Student: A methionine on one of the target's helices lies in the middle of this site, with two arginines close by. The target is cofilin/actin-depolymerizing factor from Cyclophyllidea, and the design is an 85-residue helical minibinder.

Target sequence: MLVGSGQHNPERKIFRFSMVIDTSGVKCSDDCLAKYNELKLKKTCRYILYKIEDQKEIVIDQIGDRNCTFDQFKTELENLEKSARYAVLDFESDSNKSHLLFISWIPDNASVRERMLYASSVDALKSQLTGFKSYLQLNEKSDLTRENFMDSLPVELISIAPRPPL

Starting binder: SIEVERGLEDMMSQLRKYIAELRAKGSPMLDDAEFMLEPVRRLYAKFMELKAMGQADNPKVRELFEFHRSQWPEAVGRIEASLAQ

The predicted pose of the binder on its target:
Amino acid sequence: MLVGSGQHNPERKIFRFSMVIDTSGVKCSDDCLAKYNELKLKKTCRYILYKIEDQKEIVIDQIGDRNCTFDQFKTELENLEKSARYAVLDFESDSNKSHLLFISWIPDNASVRERMLYASSVDALKSQLTGFKSYLQLNEKSDLTRENFMDSLPVELISIAPRPPL
Amino acid sequence: SIEVERGLEDMMSQLRKYIAELRAKGSPMLDDAEFMLEPVRRLYAKFMELKAMGQADNPKVRELFEFHRSQWPEAVGRIEASLAQ
Repeated sequence: MLVGSGQHNPERKIFRFSMVIDTSGVKCSDDCLAKYNELKLKKTCRYILYKIEDQKEIVIDQIGDRNCTFDQFKTELENLEKSARYAVLDFESDSNKSHLLFISWIPDNASVRERMLYASSVDALKSQLTGFKSYLQLNEKSDLTRENFMDSLPVELISIAPRPPL
Repeated sequence: SIEVERGLEDMMSQLRKYIAELRAKGSPMLDDAEFMLEPVRRLYAKFMELKAMGQADNPKVRELFEFHRSQWPEAVGRIEASLAQ
């Protein structure tokens, strides 16, 4: 899926699609994009967790209700001490402001095989999804703080109103 | 970008050597070592495609290379421990 303003033609989408870094051969199920778009466009949930099934396919693992707090999201990842996931989170940075974040949870206690699989497959999912304000790779419980998530946001979002993505 | 190219070549060369040793010994680590080689090989192939297009400094390739480099001592250490048994 191409990023940028809506003047792209199909030939440009094909070109950008060929530039996807596919180093594992893992693919996304159709539901991954559909559920993300529901979150992005209609704010139907707070977060989506994705996992790689059978080392071949990214699927939805869990959906967090719109009422889920950051602490509840944090707890879900902390319970995954040896299991990696991807997440999209509509992170509330302060009252009435939220931003879509893409997260790779690749805990240091996961096997080397799982860590390499998830690191190599990020683009298989991330390239299909648009609108993120930042991307975080998180490896241990101490990374799971509101402060770290706030610090990931571009300074333009905090100090100066963000410009639309191109 | 020469750093990424040579780094990936070194990783593949090292893994291929270890795979041969693991296979000769019949080690249970052989399957994991072969699994580790494929993402590195694919990253190298993609890097070479991008280099041919004048895009050797692709940040996604750099990021993934740096991740593999960071994990490499632990991965190799597990293989070496298996070979020592």

Tutor: That is the target's Met116. The structures, and whether each substitution helps or hurts binding, are computed predictions that no measurement has confirmed. Each mutant is compared with the working design, the best so far.

Student: What does Phe67Leu do in the binder's third helix?

Tutor: It ranks about level, so Phe67 stays. The ring rests against target Arg115, Ala119 and Gln137, while leucine trades Arg115 for Val122. The binder also shifts, gaining contacts on its second helix and losing some on its third.

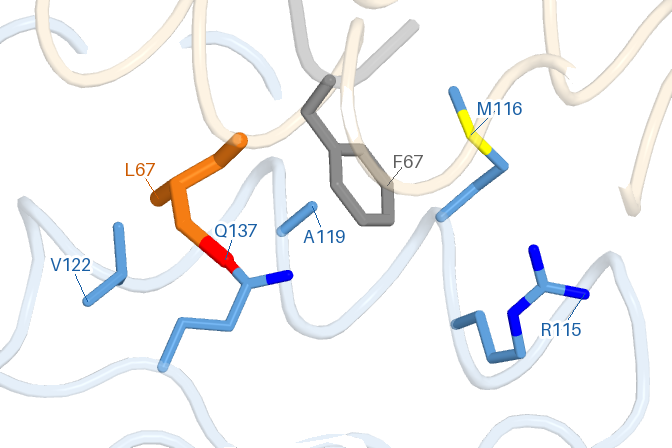
Phe67Leu, with the old side chain gray, the new one orange, and target residues including Arg115, Ala119 and Gln137 blue. These views use one predicted model apiece and draw its polar contacts as dashes; only those that persist from model to model count as bonds in the text.

Student: And Leu64Asn, on the same helix?

Tutor: The predicted effect is negative. Leucine lies against target Thr23, Ala119 and Ser120, and with asparagine the binder cannot be placed reliably. A polar amide probably suits this close packing poorly.

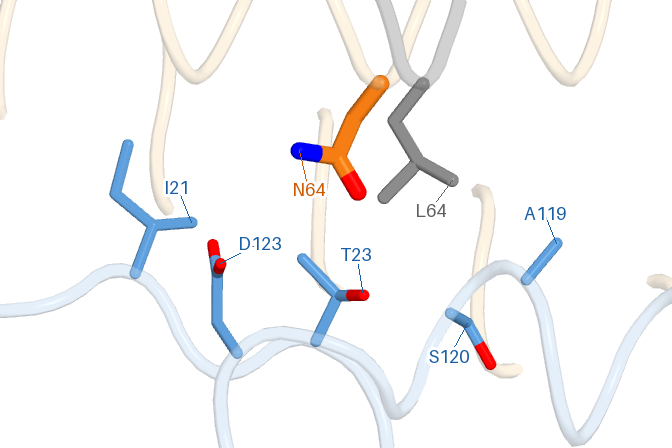
Leu64Asn beside target Thr23, Ala119 and Ser120.

Student: What about Leu64Tyr with Glu38Asp?

Tutor: That ranks lower, with no dependable binding arrangement. Glu38, on the second helix, only grazes target Thr23. Tyrosine may be too bulky for the leucine's place, but the two effects cannot be separated.

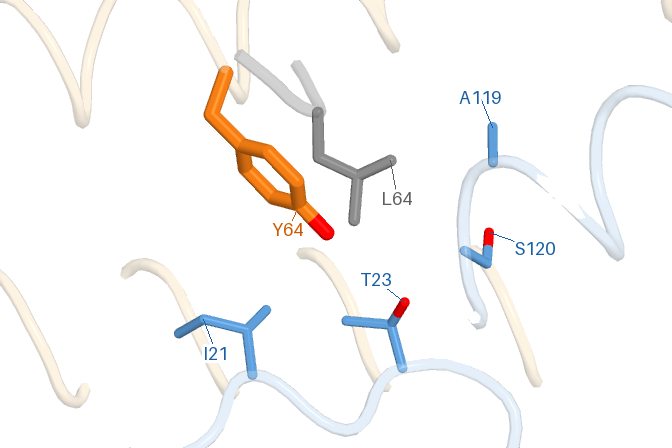
Leu64Tyr laid onto the earlier pose, near target Thr23, Ala119 and Ser120.

Student: How do Lys60Arg and Phe67Asp fare together?

Tutor: They are predicted to diminish binding, and the new contacts are uncertain. Lys60, on the third helix, touches target Ile21 and forms a salt bridge with Asp123. Arginine keeps that charge, so I suspect the loss of the ring at 67, though neither change is isolated.

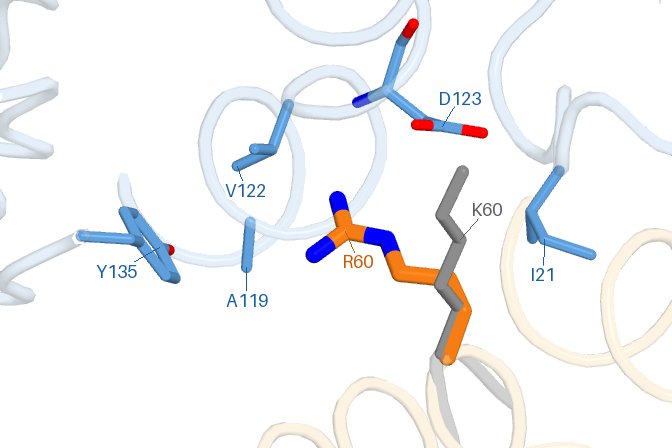
Lys60Arg laid onto the earlier pose, near target Ile21 and Asp123.

Student: And Phe67Glu alone?

Tutor: It ranks lower and yields no trustworthy pose. An acid could in principle pair with target Arg115, but nonpolar packing against that residue and Ala119 seems to matter more.

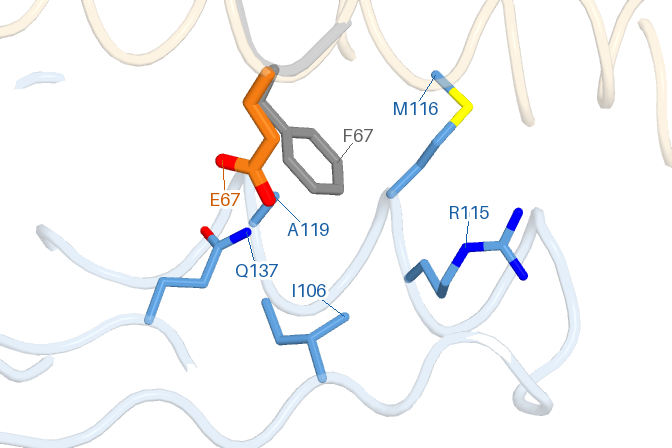
Phe67Glu laid onto the earlier pose, near target Arg115, Ala119 and Gln137.

Student: What happens with Met36Tyr, on the second helix?

Tutor: It is predicted to boost binding greatly and enters the working design. Methionine contacts only target Met116, whereas tyrosine also reaches Val112 and Arg113. The broad ring probably covers more of that helix's greasy surface, including the arginine's carbon stem.

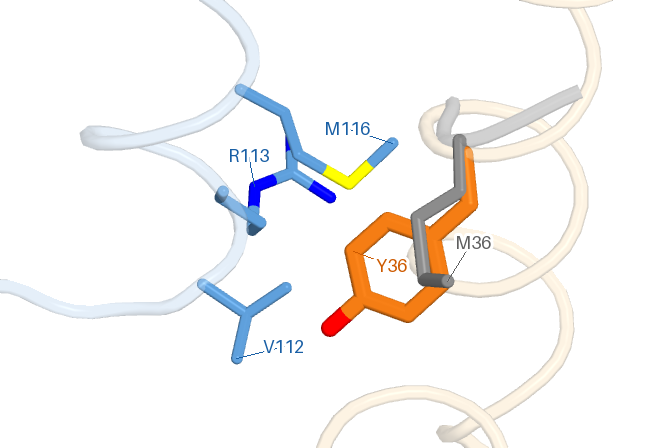
Met36Tyr beside target Val112, Arg113 and Met116.

Student: And Trp72Phe, on the third?

Tutor: The predicted effect is strongly negative. Tryptophan just brushes target Met116, and phenylalanine makes no lasting contact. So small a difference does not explain so large a drop.

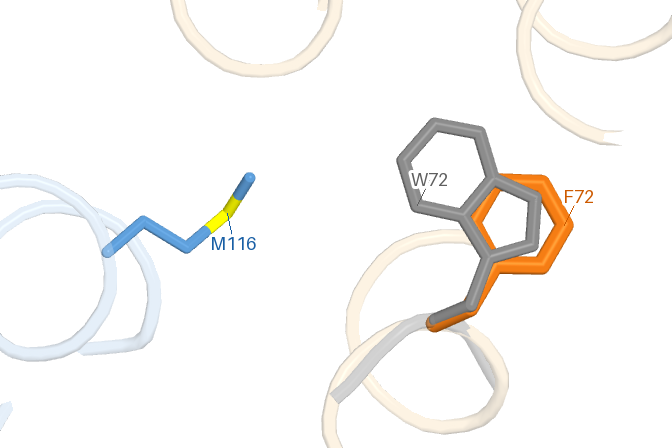
Trp72Phe with target Met116.

Student: What does Pro39Leu do?

Tutor: It ranks higher and is carried forward. Proline, in the second helix, scarcely reaches target Thr23 and Ser120, while leucine settles against Ser24, Met116 and Ser120, although binder Leu64 loses Thr23. Fuller packing may help, as may removing a proline from a helix.

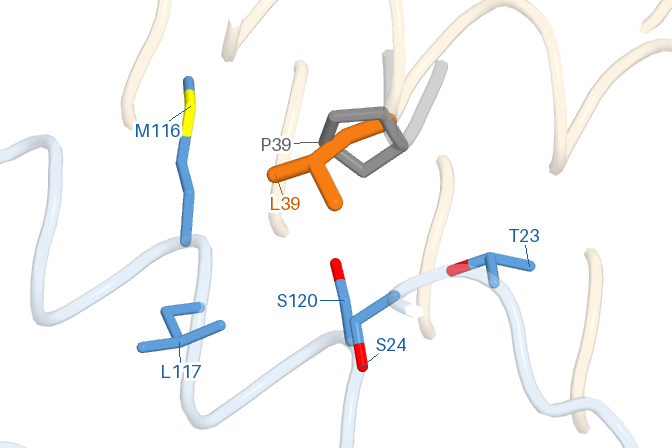
Pro39Leu among target Thr23, Ser24, Met116 and Ser120.

Student: Then how about Leu39Gln?

Tutor: It ranks far lower. Glutamine forms a hydrogen bond to target Ser120 but gives up leucine's packing. That bond probably cannot repay the cost of burying an amide.

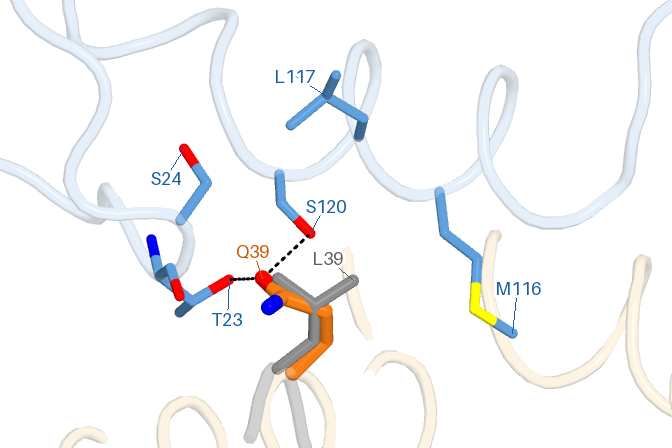
Leu39Gln near target Ser24, Met116 and Ser120.

Student: And Leu39Val?

Tutor: Predicted binding is essentially unchanged, so leucine remains. Valine only skims target Thr23, Met116 and Ser120, while binder His68 gains a hydrogen bond to Ser120. Either that compensates, or being nonpolar and not proline matters more here than size.

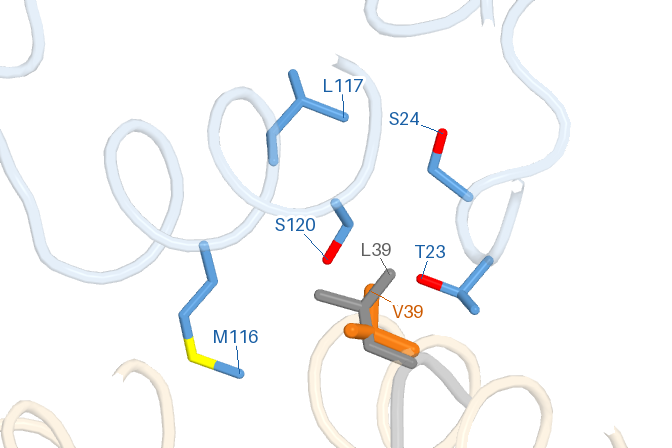
Leu39Val near target Thr23, Met116 and Ser120.

Student: What comes of Glu63Gln with His68Tyr, both on the third helix?

Tutor: The predicted effect is positive, and both join the working design. Position 63 hardly touches target Tyr135 either way. Tyr68 keeps histidine's contact with target Met116 and adds hydrogen bonds to Thr23 and Ser120. Binder Leu39 now also meets Thr23, and binder Arg42 bonds to that threonine's backbone. The visible changes center on 68, but the gain belongs to the pair.

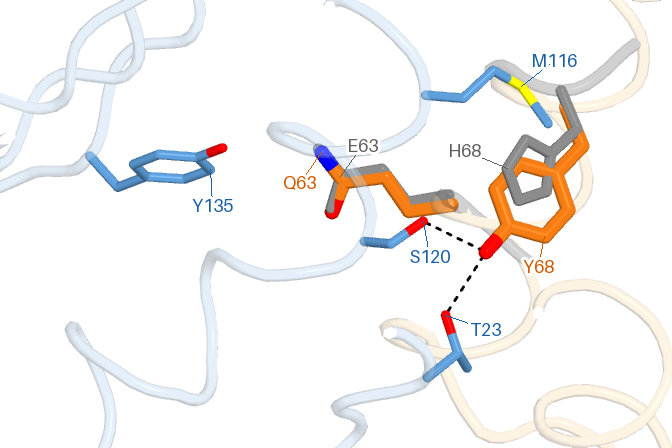
His68Tyr and Glu63Gln with target Thr23, Met116, Ser120 and Tyr135.

Student: And Gln14Arg with Phe67Asn?

Tutor: Together they are predicted to diminish binding sharply, leaving no credible pose. Gln14, on the first helix, has no stable target contact, while Phe67 covers target Arg115 and Ala119. Losing the ring is the likelier cause, though unproven.

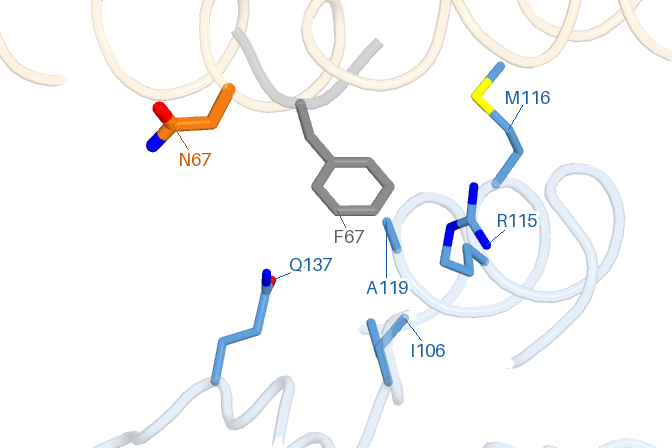
Phe67Asn laid onto the earlier pose, near target Arg115 and Ala119.

Student: How does Trp72Tyr compare?

Tutor: It ranks about the same, and Trp72 is retained. Like phenylalanine, tyrosine loses the faint contact with target Met116, so that loss cannot explain their different outcomes. A polar group on the ring might matter, but the working design has also changed in between.

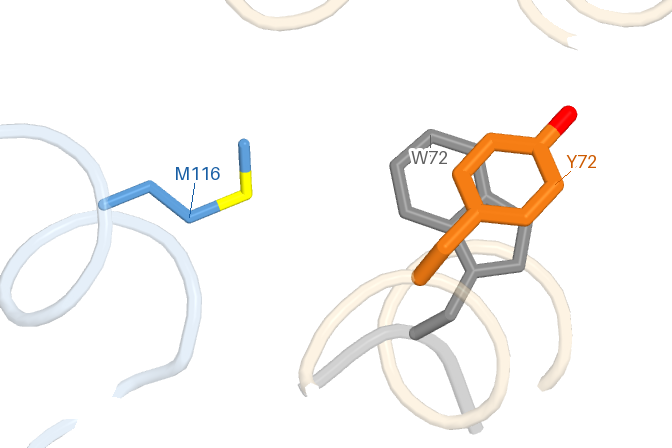
Trp72Tyr with target Met116.

Student: What about Val61Ile, on the third helix?

Tutor: The predicted effect is neutral, so valine stays. Both side chains lean on target Ile21, and the extra carbon finds no new partner.

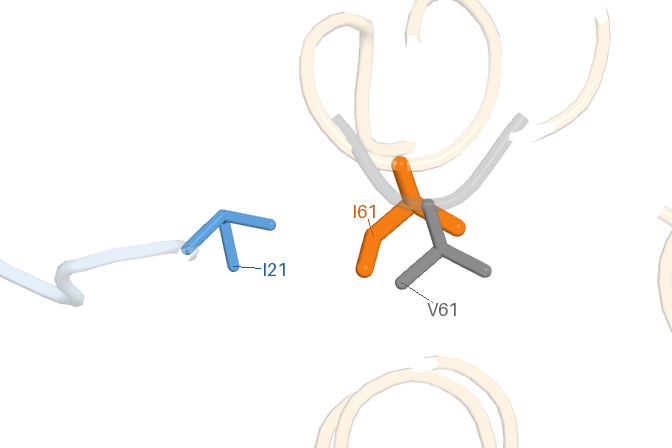
Val61Ile beside target Ile21.

Student: And Tyr68Met?

Tutor: It roughly ties, leaving Tyr68 in place. Methionine still contacts target Met116, and binder Trp72 now does so more fully. The hydrogen bonds from 68 disappear, as do the Leu39 contact and Arg42 backbone bond with target Thr23. Those bonds therefore look dispensable, perhaps because packing replaces them.

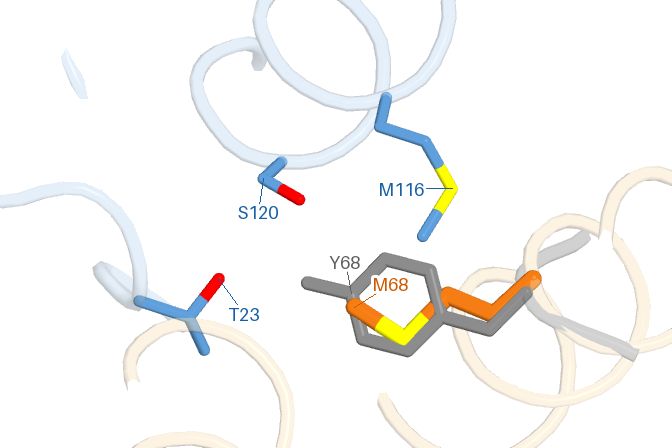
Tyr68Met near target Thr23, Met116 and Ser120.

Student: What do Leu39Phe and Phe67Lys do together?

Tutor: This mutant ranks much lower, and its placement is unresolved. Phenylalanine may crowd leucine's niche between target Thr23, Ser24, Met116 and Ser120, while lysine would put a positive charge beside target Arg115. Either could be responsible.

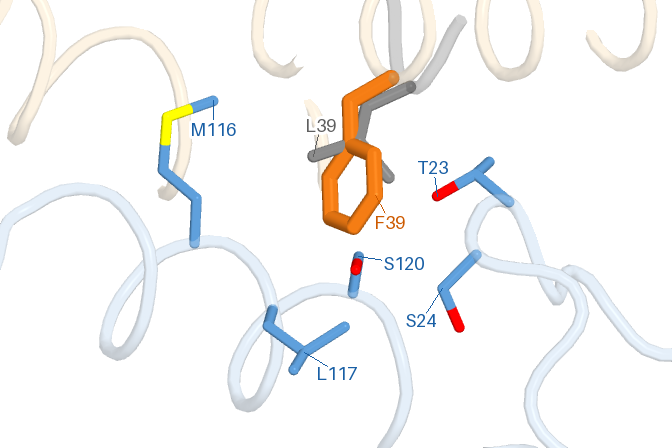
Leu39Phe laid onto the earlier pose, among target Thr23, Ser24, Met116 and Ser120.

Student: And Met53Asn with Gln55Trp?

Tutor: The ranking hardly moves, so neither is kept. Met53, on the second helix, only brushes target Met19, and Gln55, in the following loop, has no consistent partner. Both new residues reach target Phe17, as do binder Glu49 and Leu50, and the tryptophan also meets Met19. Binder Lys46 gains a bond to the backbone of target Ser18, while Arg42 loses its bond to Thr23. More contacts along this target loop need not mean stronger predicted binding.

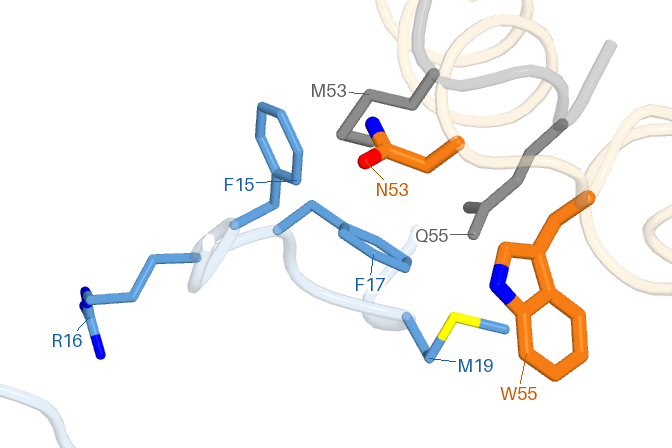
Met53Asn and Gln55Trp near target Phe17 and Met19.

Student: Which design is best overall?

Tutor: The one carrying Met36Tyr, Pro39Leu, Glu63Gln and His68Tyr. It ranks far higher than the start, and its interface is predicted with confidence.

Final binder: SIEVERGLEDMMSQLRKYIAELRAKGSPMLDDAEFYLELVRRLYAKFMELKAMGQADNPKVRQLFEFYRSQWPEAVGRIEASLAQ

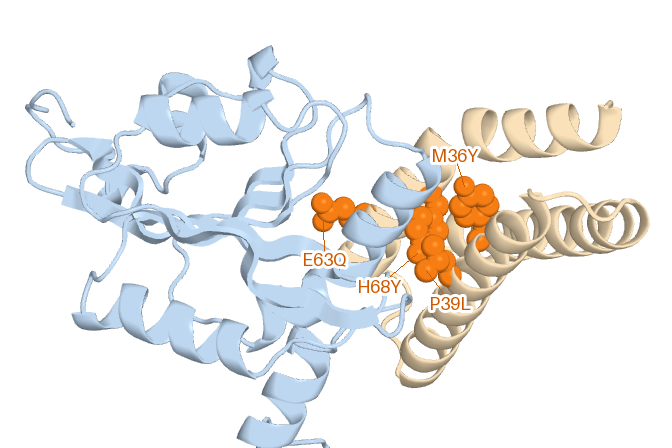
The final complex, with the target pale blue, the binder pale orange, and side chains that differ from the start as orange spheres.

Student: So what does this target want from a binder?

Tutor: The predictions favor nonpolar packing around target Met116. On the binder, that means tyrosine at 36, leucine or valine at 39, and tyrosine or methionine at 68. They also favor leucine at 64 and phenylalanine or leucine at 67, against target Ala119. Around that core, binder Asp32, Glu74 and Lys60 form modelled salt bridges with target Arg113, Arg115 and Asp123 respectively, though none is tested alone.

The clearest things to avoid are glutamine or proline at 39, asparagine at 64, glutamate and probably other polar residues at 67, and phenylalanine at 72. In these predictions, trading core packing for a possible hydrogen bond or charge pair does not pay.